Antibody substitutions against a Finegoldia PemK/MazF toxin

How can an antibody grip a surface where acidic side chains lie among hydrophobic ones? Carboxylates need water or polar partners, while hydrocarbon favors burial. That is the problem posed by a largely helical site on the target, a PemK/MazF family toxin from a Finegoldia type II toxin-antitoxin system. Every structure and effect described here is computed, and none has experimental confirmation.

The target sequence: MNNSSKEWSIYKVRFPYYNSKTNRIDYKSRPFLIIKEADNKFPKDYNALPVSKITDRSRRHVKYDVEINNNDYPNLNLTQPISFIRIHKMQTVNEKDLYAAIVTDIDAEYPDLVANIKLLIEEYYTNFK

The starting antibody Fv: VH: QVQLQESGPGLVKPSETLSLTCTVSGFSVPTNAIHWVRQAPGKGLEWLGVIFLGGRTEYNTPFTSRLTISVDTSKNQFSLKLSSVTAADTAVYYCARGKHGNKAHWGQGTLVTVSS VL: EIVLTQSPDFQSVTPKEKVTITCRASQSIDSHLHWYQQKPDQSPKLLIKHASRLASGIPSRFSGSGSGTDFTLTINSLEAEDAATYYCQQYDAGPYTFGQGTKLEIK

Backbone model:
Amino acid sequence: MNNSSKEWSIYKVRFPYYNSKTNRIDYKSRPFLIIKEADNKFPKDYNALPVSKITDRSRRHVKYDVEINNNDYPNLNLTQPISFIRIHKMQTVNEKDLYAAIVTDIDAEYPDLVANIKLLIEEYYTNFK
Amino acid sequence: QVQLQESGPGLVKPSETLSLTCTVSGFSVPTNAIHWVRQAPGKGLEWLGVIFLGGRTEYNTPFTSRLTISVDTSKNQFSLKLSSVTAADTAVYYCARGKHGNKAHWGQGTLVTVSS
Amino acid sequence: EIVLTQSPDFQSVTPKEKVTITCRASQSIDSHLHWYQQKPDQSPKLLIKHASRLASGIPSRFSGSGSGTDFTLTINSLEAEDAATYYCQQYDAGPYTFGQGTKLEIK
Repeated sequence: MNNSSKEWSIYKVRFPYYNSKTNRIDYKSRPFLIIKEADNKFPKDYNALPVSKITDRSRRHVKYDVEINNNDYPNLNLTQPISFIRIHKMQTVNEKDLYAAIVTDIDAEYPDLVANIKLLIEEYYTNFK
Repeated sequence: QVQLQESGPGLVKPSETLSLTCTVSGFSVPTNAIHWVRQAPGKGLEWLGVIFLGGRTEYNTPFTSRLTISVDTSKNQFSLKLSSVTAADTAVYYCARGKHGNKAHWGQGTLVTVSS
Repeated sequence: EIVLTQSPDFQSVTPKEKVTITCRASQSIDSHLHWYQQKPDQSPKLLIKHASRLASGIPSRFSGSGSGTDFTLTINSLEAEDAATYYCQQYDAGPYTFGQGTKLEIK
């Protein structure tokens, strides 16, 4: 395992915010699935998808929120019974903000899940023109 | 605990449509993909296609015009239809949940013979 | 389409010998390769996942190696029950093709 091999891993990503109650910069974290390196410069940028709990089903995108049932995918190490990988919400995250690996190499453990995610990324991001 | 079972007619006439069902248990159908693979007698494995969660399909190139894979989630059933069959389509047909964690699960296979 | 070419097509081997089977991809597939074992009249059984990781319940005499285009399945000290046909399969890009197979027989 090397530092350039973070693709298809889920990381907690730190985000700074100003906390007006304490008058300081605090942090919160969200899990993200790392899709690919955006560049080869240190610290690297990655294109990543948020992994989120969506309790209100009316807020779920019927096609581009990929449901993850923890009973079917126990080796993703997610803490919620149901989580969603949000295909349509790709964003850039920087290596310096990757706080902790939740799971590495999910393409090794769940290749059909990864194949589906790749197909959905291609569909969504090549058709928005 | 995970189980897959293929079923369908063992004999199909040339030019007709081969139709198979895969009945599954032990995993959630809406959140898993199912592959179809065939093996002609004495030959190697040939990947036919996959249906992903959400119903999206991908087919092997020679089959894109003849193959349909579908799912009925209420019955825990997947279906394969292959149209315009010839003797070259004689094979054992498998449905499978591919590698998932440390295991892959395959049905026992069902022989389909294309003969007049 | 990604073509996988196995070598050899057939091998007759003595028990306790080391057996090496190769699989060559027509383009890089990183480590996105499985190895399957198929005995007569049985469904294929997963041996090696992700080029080099042993599947559940598979004896440690089996190992896999390689990345990119060149992959190897090794059986250290062949047992009689290892007589079977072995297939590689890539899962890097659809269609998820198989190699043509390698049949092992026991002398």

Numbering runs sequentially along each chain. Antibody residues are marked heavy or light, and all others belong to the target. Each variant is compared with the baseline, the best design so far.

What happens to binding when the antibody carries heavy Lys99Phe in CDR-H3? It is predicted to stay level, so the baseline stands. Lysine hydrogen-bonds to the backbone of the target's Ala108 and Glu109 and rests against Glu109 and Pro111. Phenylalanine keeps only the packing, which suggests those bonds add little overall.

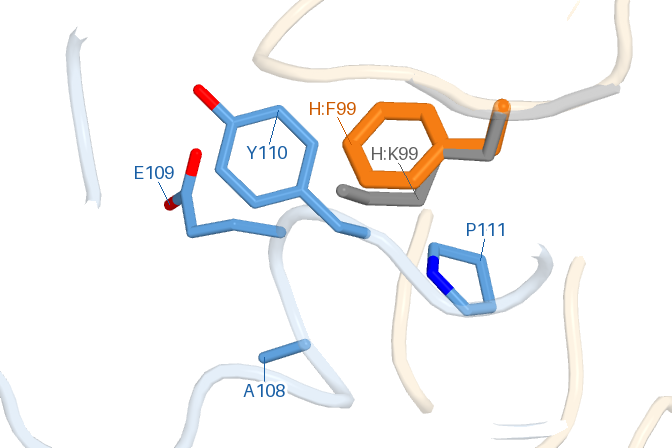
Heavy Lys99Phe, with the old side chain gray, the new one orange, and target Ala108, Glu109, Tyr110 and Pro111 blue. Here and below, any dashes link polar atoms that lie close in one sampled model; the description keeps to bonds found in a majority of the models.

Is heavy Asn102Asp in CDR-H3 likely to strengthen binding? No, it is modelled as neutral and is not kept. Asparagine only grazes Glu109. Aspartate places a negative charge near that carboxylate, apparently without much penalty.

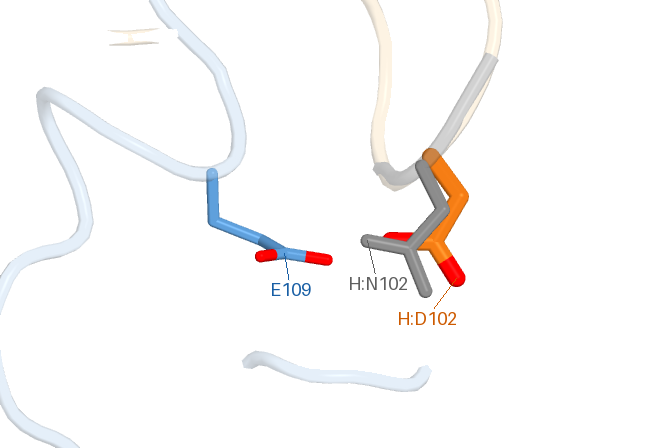
Heavy Asn102Asp beside target Glu109.

What, in brief, follows from heavy Leu53Tyr in CDR-H2 with light Tyr96Asn in CDR-L3? A steep predicted decline, and both are dropped. In the baseline, the leucine lies against Asn116 and the light-chain tyrosine brushes Ala115. The variant cannot be placed reliably on the target, so its contacts are unknown and neither substitution can be singled out.

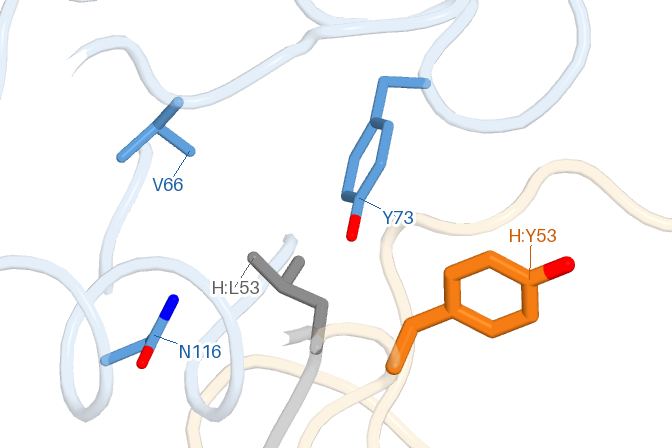
Heavy Leu53Tyr, laid onto the earlier design's pose, with target Val66, Tyr73 and Asn116.

Does heavy Glu58Val in CDR-H2 compromise binding? No, it is a computed improvement and becomes the baseline. Glutamate has no lasting target contact, whereas valine just reaches Leu119, and light His50 gains packing against Asp107. Removing a charge beside a hydrophobic patch on an acidic surface may matter more than valine's faint contact.

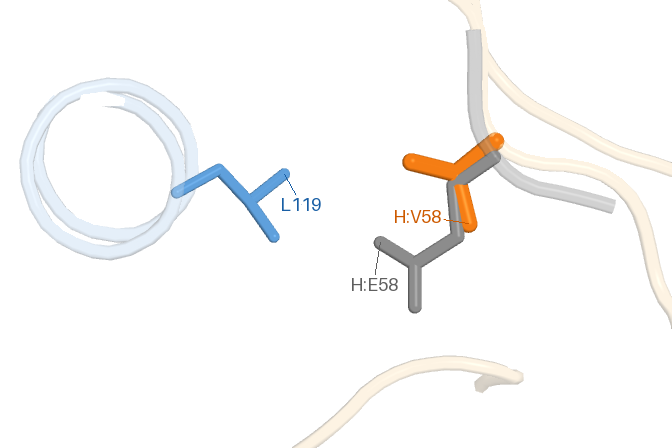
Heavy Glu58Val beside target Leu119.

Does the variant with heavy Gly101Glu in CDR-H3 and light Tyr96Phe bind less well? Yes, according to the prediction, and it is set aside. Glycine's backbone hydrogen bond to the Glu109 backbone gives way to glutamate's glancing contact with Tyr110, while the phenylalanine finds no regular partner. The antibody shifts, losing the bonds from heavy Thr31 to Asp72 and from heavy Lys99 to the target backbone. A larger, acidic residue may fit poorly here, though the two substitutions are not separated.

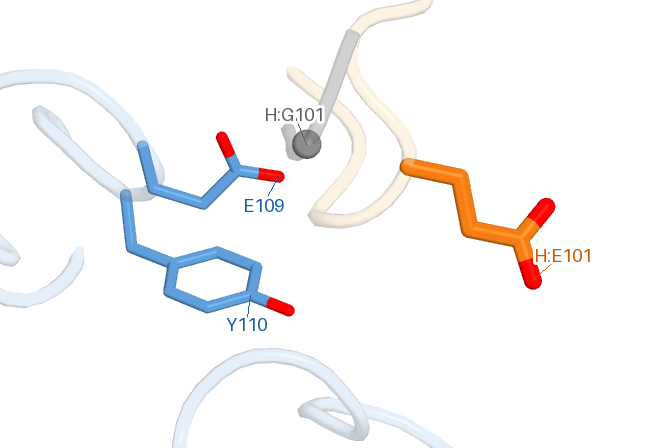
Heavy Gly101Glu with target Glu109 and Tyr110.

Does heavy Phe52Trp in CDR-H2 cost anything? No, modelled binding holds, and the baseline is unchanged. Both rings cover Ala115, Asn116 and Leu119, and tryptophan trades packing on Asp112 for a hydrogen bond to its backbone. Heavy Thr31 and heavy Arg56 also gain contacts, without evident benefit. Either aromatic ring seems adequate for this helix face.

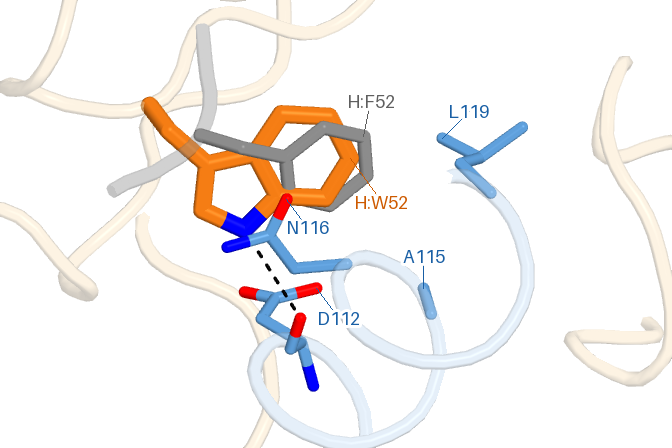
Heavy Phe52Trp with target Asp112, Ala115, Asn116 and Leu119.

What happens when heavy Leu53Trp is paired with light Tyr91Gln in CDR-L3? Predicted binding improves, and both are carried forward. Leucine only skims Val66, Tyr73, Leu113 and Asn116 in this baseline. Tryptophan packs against all four and hydrogen-bonds to the Glu67 backbone. Glutamine retains tyrosine's contact with Pro111 and adds a hydrogen bond to Asp112. Elsewhere, light Lys49 gains a salt bridge to Glu109, and heavy Thr31 exchanges its Asp72 bond for contact with Glu67. Fuller packing and another partner for a carboxylate could both contribute.

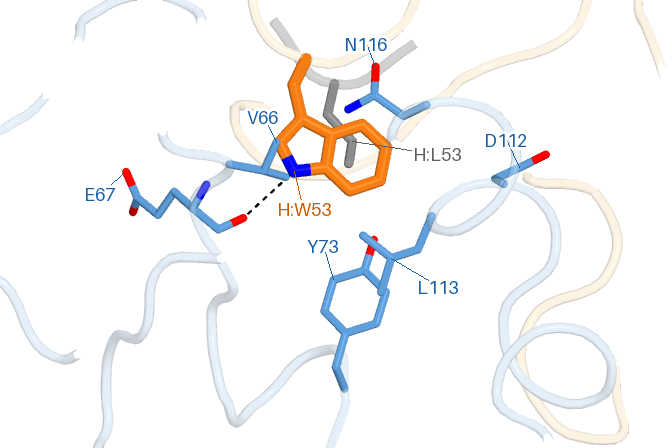
Heavy Leu53Trp among target Val66, Glu67, Tyr73, Leu113 and Asn116.

Is heavy Arg56Leu in CDR-H2 with heavy Gly98Phe in CDR-H3 likely to strengthen binding? No, the pair is expected to weaken it and is discarded. Arginine hydrogen-bonds to Asn116 and lies along Leu119 and Leu120, whereas leucine makes only faint contacts. Phenylalanine grazes Asp112, where glycine has no steady contact. Although heavy Thr31 regains its Asp72 bond, heavy Trp53 loses its Glu67 bond and Tyr73 packing, and light His32 its packing on Asp107. Lost reach, added bulk or both may be responsible.

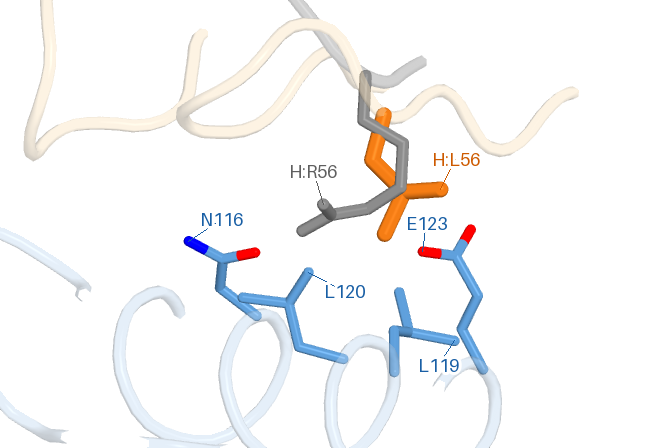
Heavy Arg56Leu with target Asn116, Leu119, Leu120 and Glu123.

What is the predicted consequence of light Gly94Phe in CDR-L3? Improvement. It joins the baseline. Glycine does not engage the target, while phenylalanine settles against Leu119. Covering that hydrophobic side chain plausibly outweighs the packing that light His32 loses with Asp107.

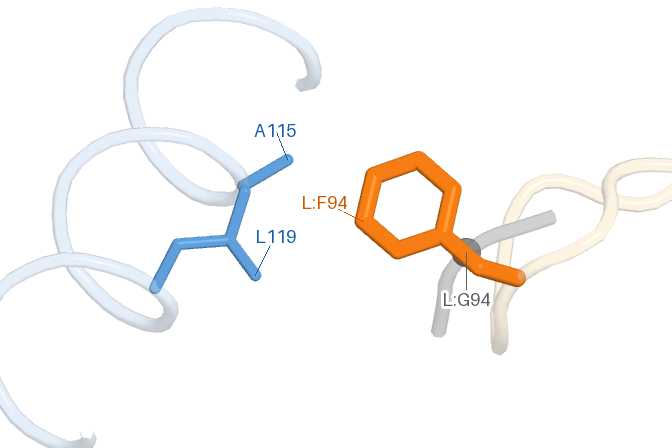
Light Gly94Phe with target Ala115 and Leu119.

Does heavy Phe52Asp compromise binding? Yes, the computed loss is large, and phenylalanine stays. Its ring spans Asp112, Ala115, Asn116 and Leu119, while the variant yields no trustworthy arrangement. Aspartate probably both removes that cover and brings a like charge toward Asp112.

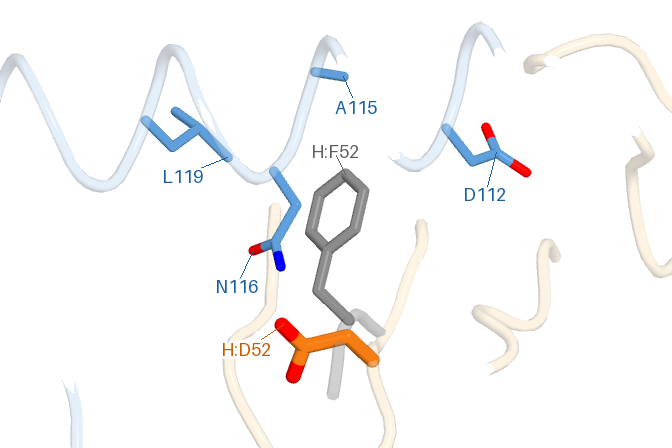
Heavy Phe52Asp, laid onto the earlier design's pose, with target Asp112, Ala115, Asn116 and Leu119.

Does the variant with heavy Ser28Leu in CDR-H1 and light Asp30Arg in CDR-L1 bind less well? No, it is predicted to bind about as well, and neither is adopted. Leucine keeps serine's backbone bond to Asp72 and adds packing there and on Asn69. Arginine replaces an unengaged aspartate and approaches the similarly charged Lys118. Heavy Trp53 loses its Glu67 bond, and packing on Asp107 passes from light His50 to light His32. Gains and losses may cancel.

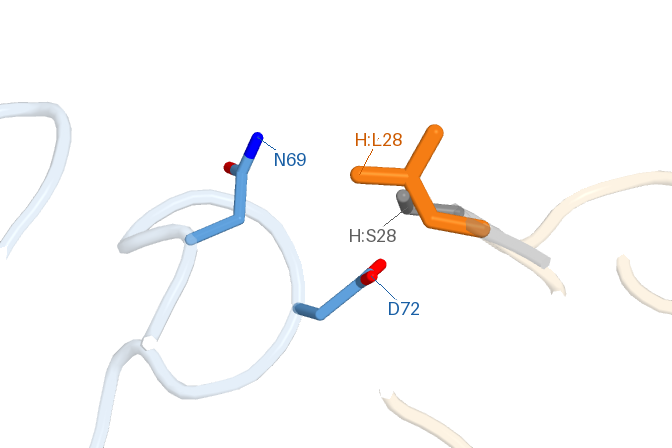
Heavy Ser28Leu with target Asn69 and Asp72.

Does heavy His100Asn in CDR-H3 cost any binding? No cost is predicted, and the baseline remains. Histidine bonds to the Asp72 backbone and touches Tyr73 and Tyr110. Asparagine keeps only the Tyr110 contact, so the others appear dispensable.

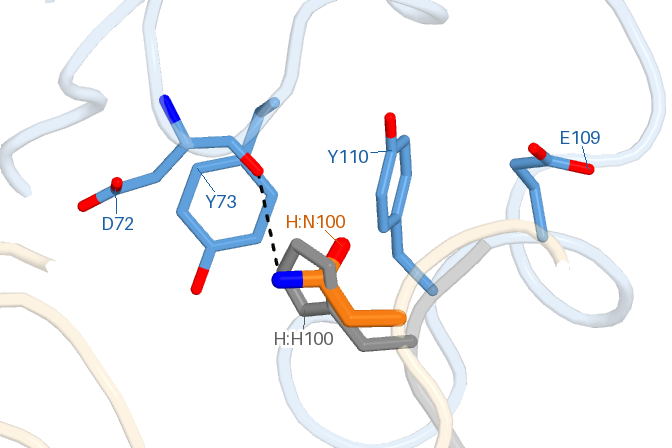
Heavy His100Asn with target Asp72, Tyr73, Glu109 and Tyr110.

What happens to binding with heavy Lys99Pro? It is expected to improve, and proline is kept. Lysine's bond to the Ala108 backbone disappears and its packing on Pro111 dwindles to a slight touch, while light Lys49 now bonds to that backbone. These contacts hardly explain the gain. Since phenylalanine also removes the charge but is neutral in an earlier baseline, proline's restraint of the loop is one possible reason.

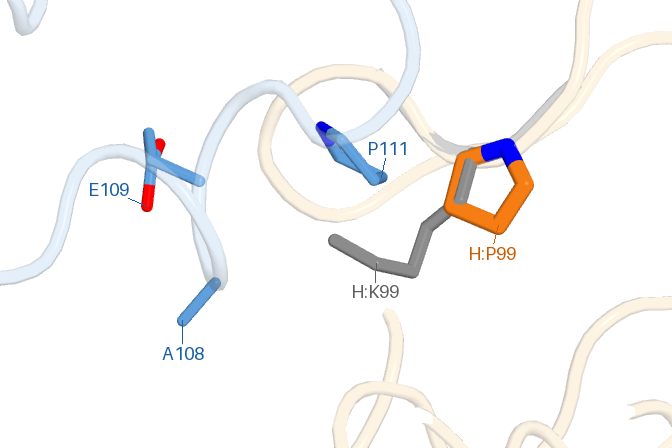
Heavy Lys99Pro with target Ala108, Glu109 and Pro111.

Is heavy Trp53Gln likely to strengthen binding? No, it is computed to be about neutral, so tryptophan remains. Glutamine gives up Tyr73, Leu113 and Asn116, but rests against Val66 and Glu67 and preserves the bond to the Glu67 backbone. Reaching this strand with a hydrogen bond may matter more than ring size.

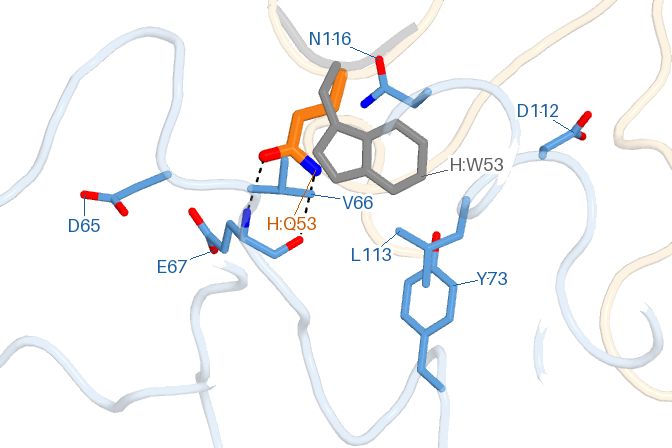
Heavy Trp53Gln among target Val66, Glu67, Tyr73, Leu113 and Asn116.

The best design overall carries heavy Leu53Trp, heavy Glu58Val, heavy Lys99Pro, light Tyr91Gln and light Gly94Phe. It is predicted to bind far better than the start, with a confidently modelled interface.

Its sequence: VH: QVQLQESGPGLVKPSETLSLTCTVSGFSVPTNAIHWVRQAPGKGLEWLGVIFWGGRTVYNTPFTSRLTISVDTSKNQFSLKLSSVTAADTAVYYCARGPHGNKAHWGQGTLVTVSS VL: EIVLTQSPDFQSVTPKEKVTITCRASQSIDSHLHWYQQKPDQSPKLLIKHASRLASGIPSRFSGSGSGTDFTLTINSLEAEDAATYYCQQQDAFPYTFGQGTKLEIK

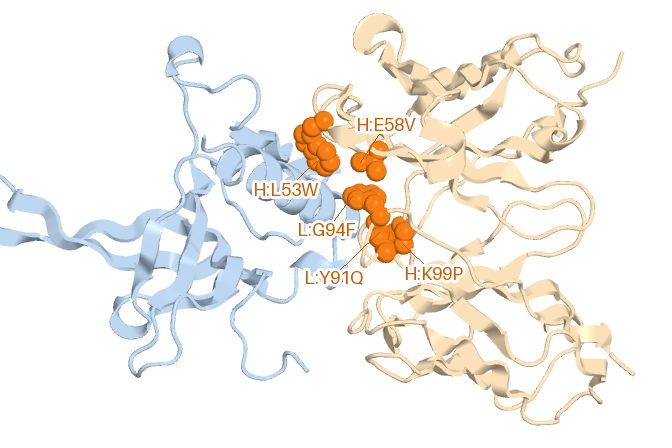
The whole final complex, with the target pale blue, the antibody pale orange and side chains that differ from the start as orange spheres.

What does this target want from a binder? The predictions favor hydrophobic cover around Ala115 and Leu119: aromatic rings at heavy 52 and light 94, with valine rather than glutamate at heavy 58. Heavy 53 suits tryptophan or glutamine, both able to bond to the Glu67 backbone, and heavy 99 suits proline. In the favored design, the target's acids have polar partners: heavy His35 and light Gln91 for Asp112, light His32 for Asp107, light Lys49 for Glu109 and light Arg53 for Asp105, although none is tested alone.

The predictions argue most clearly against aspartate at heavy 52. With less certainty, because the evidence comes from paired substitutions, they favor keeping glycine at heavy 98 and heavy 101, arginine at heavy 56 and tyrosine at light 96.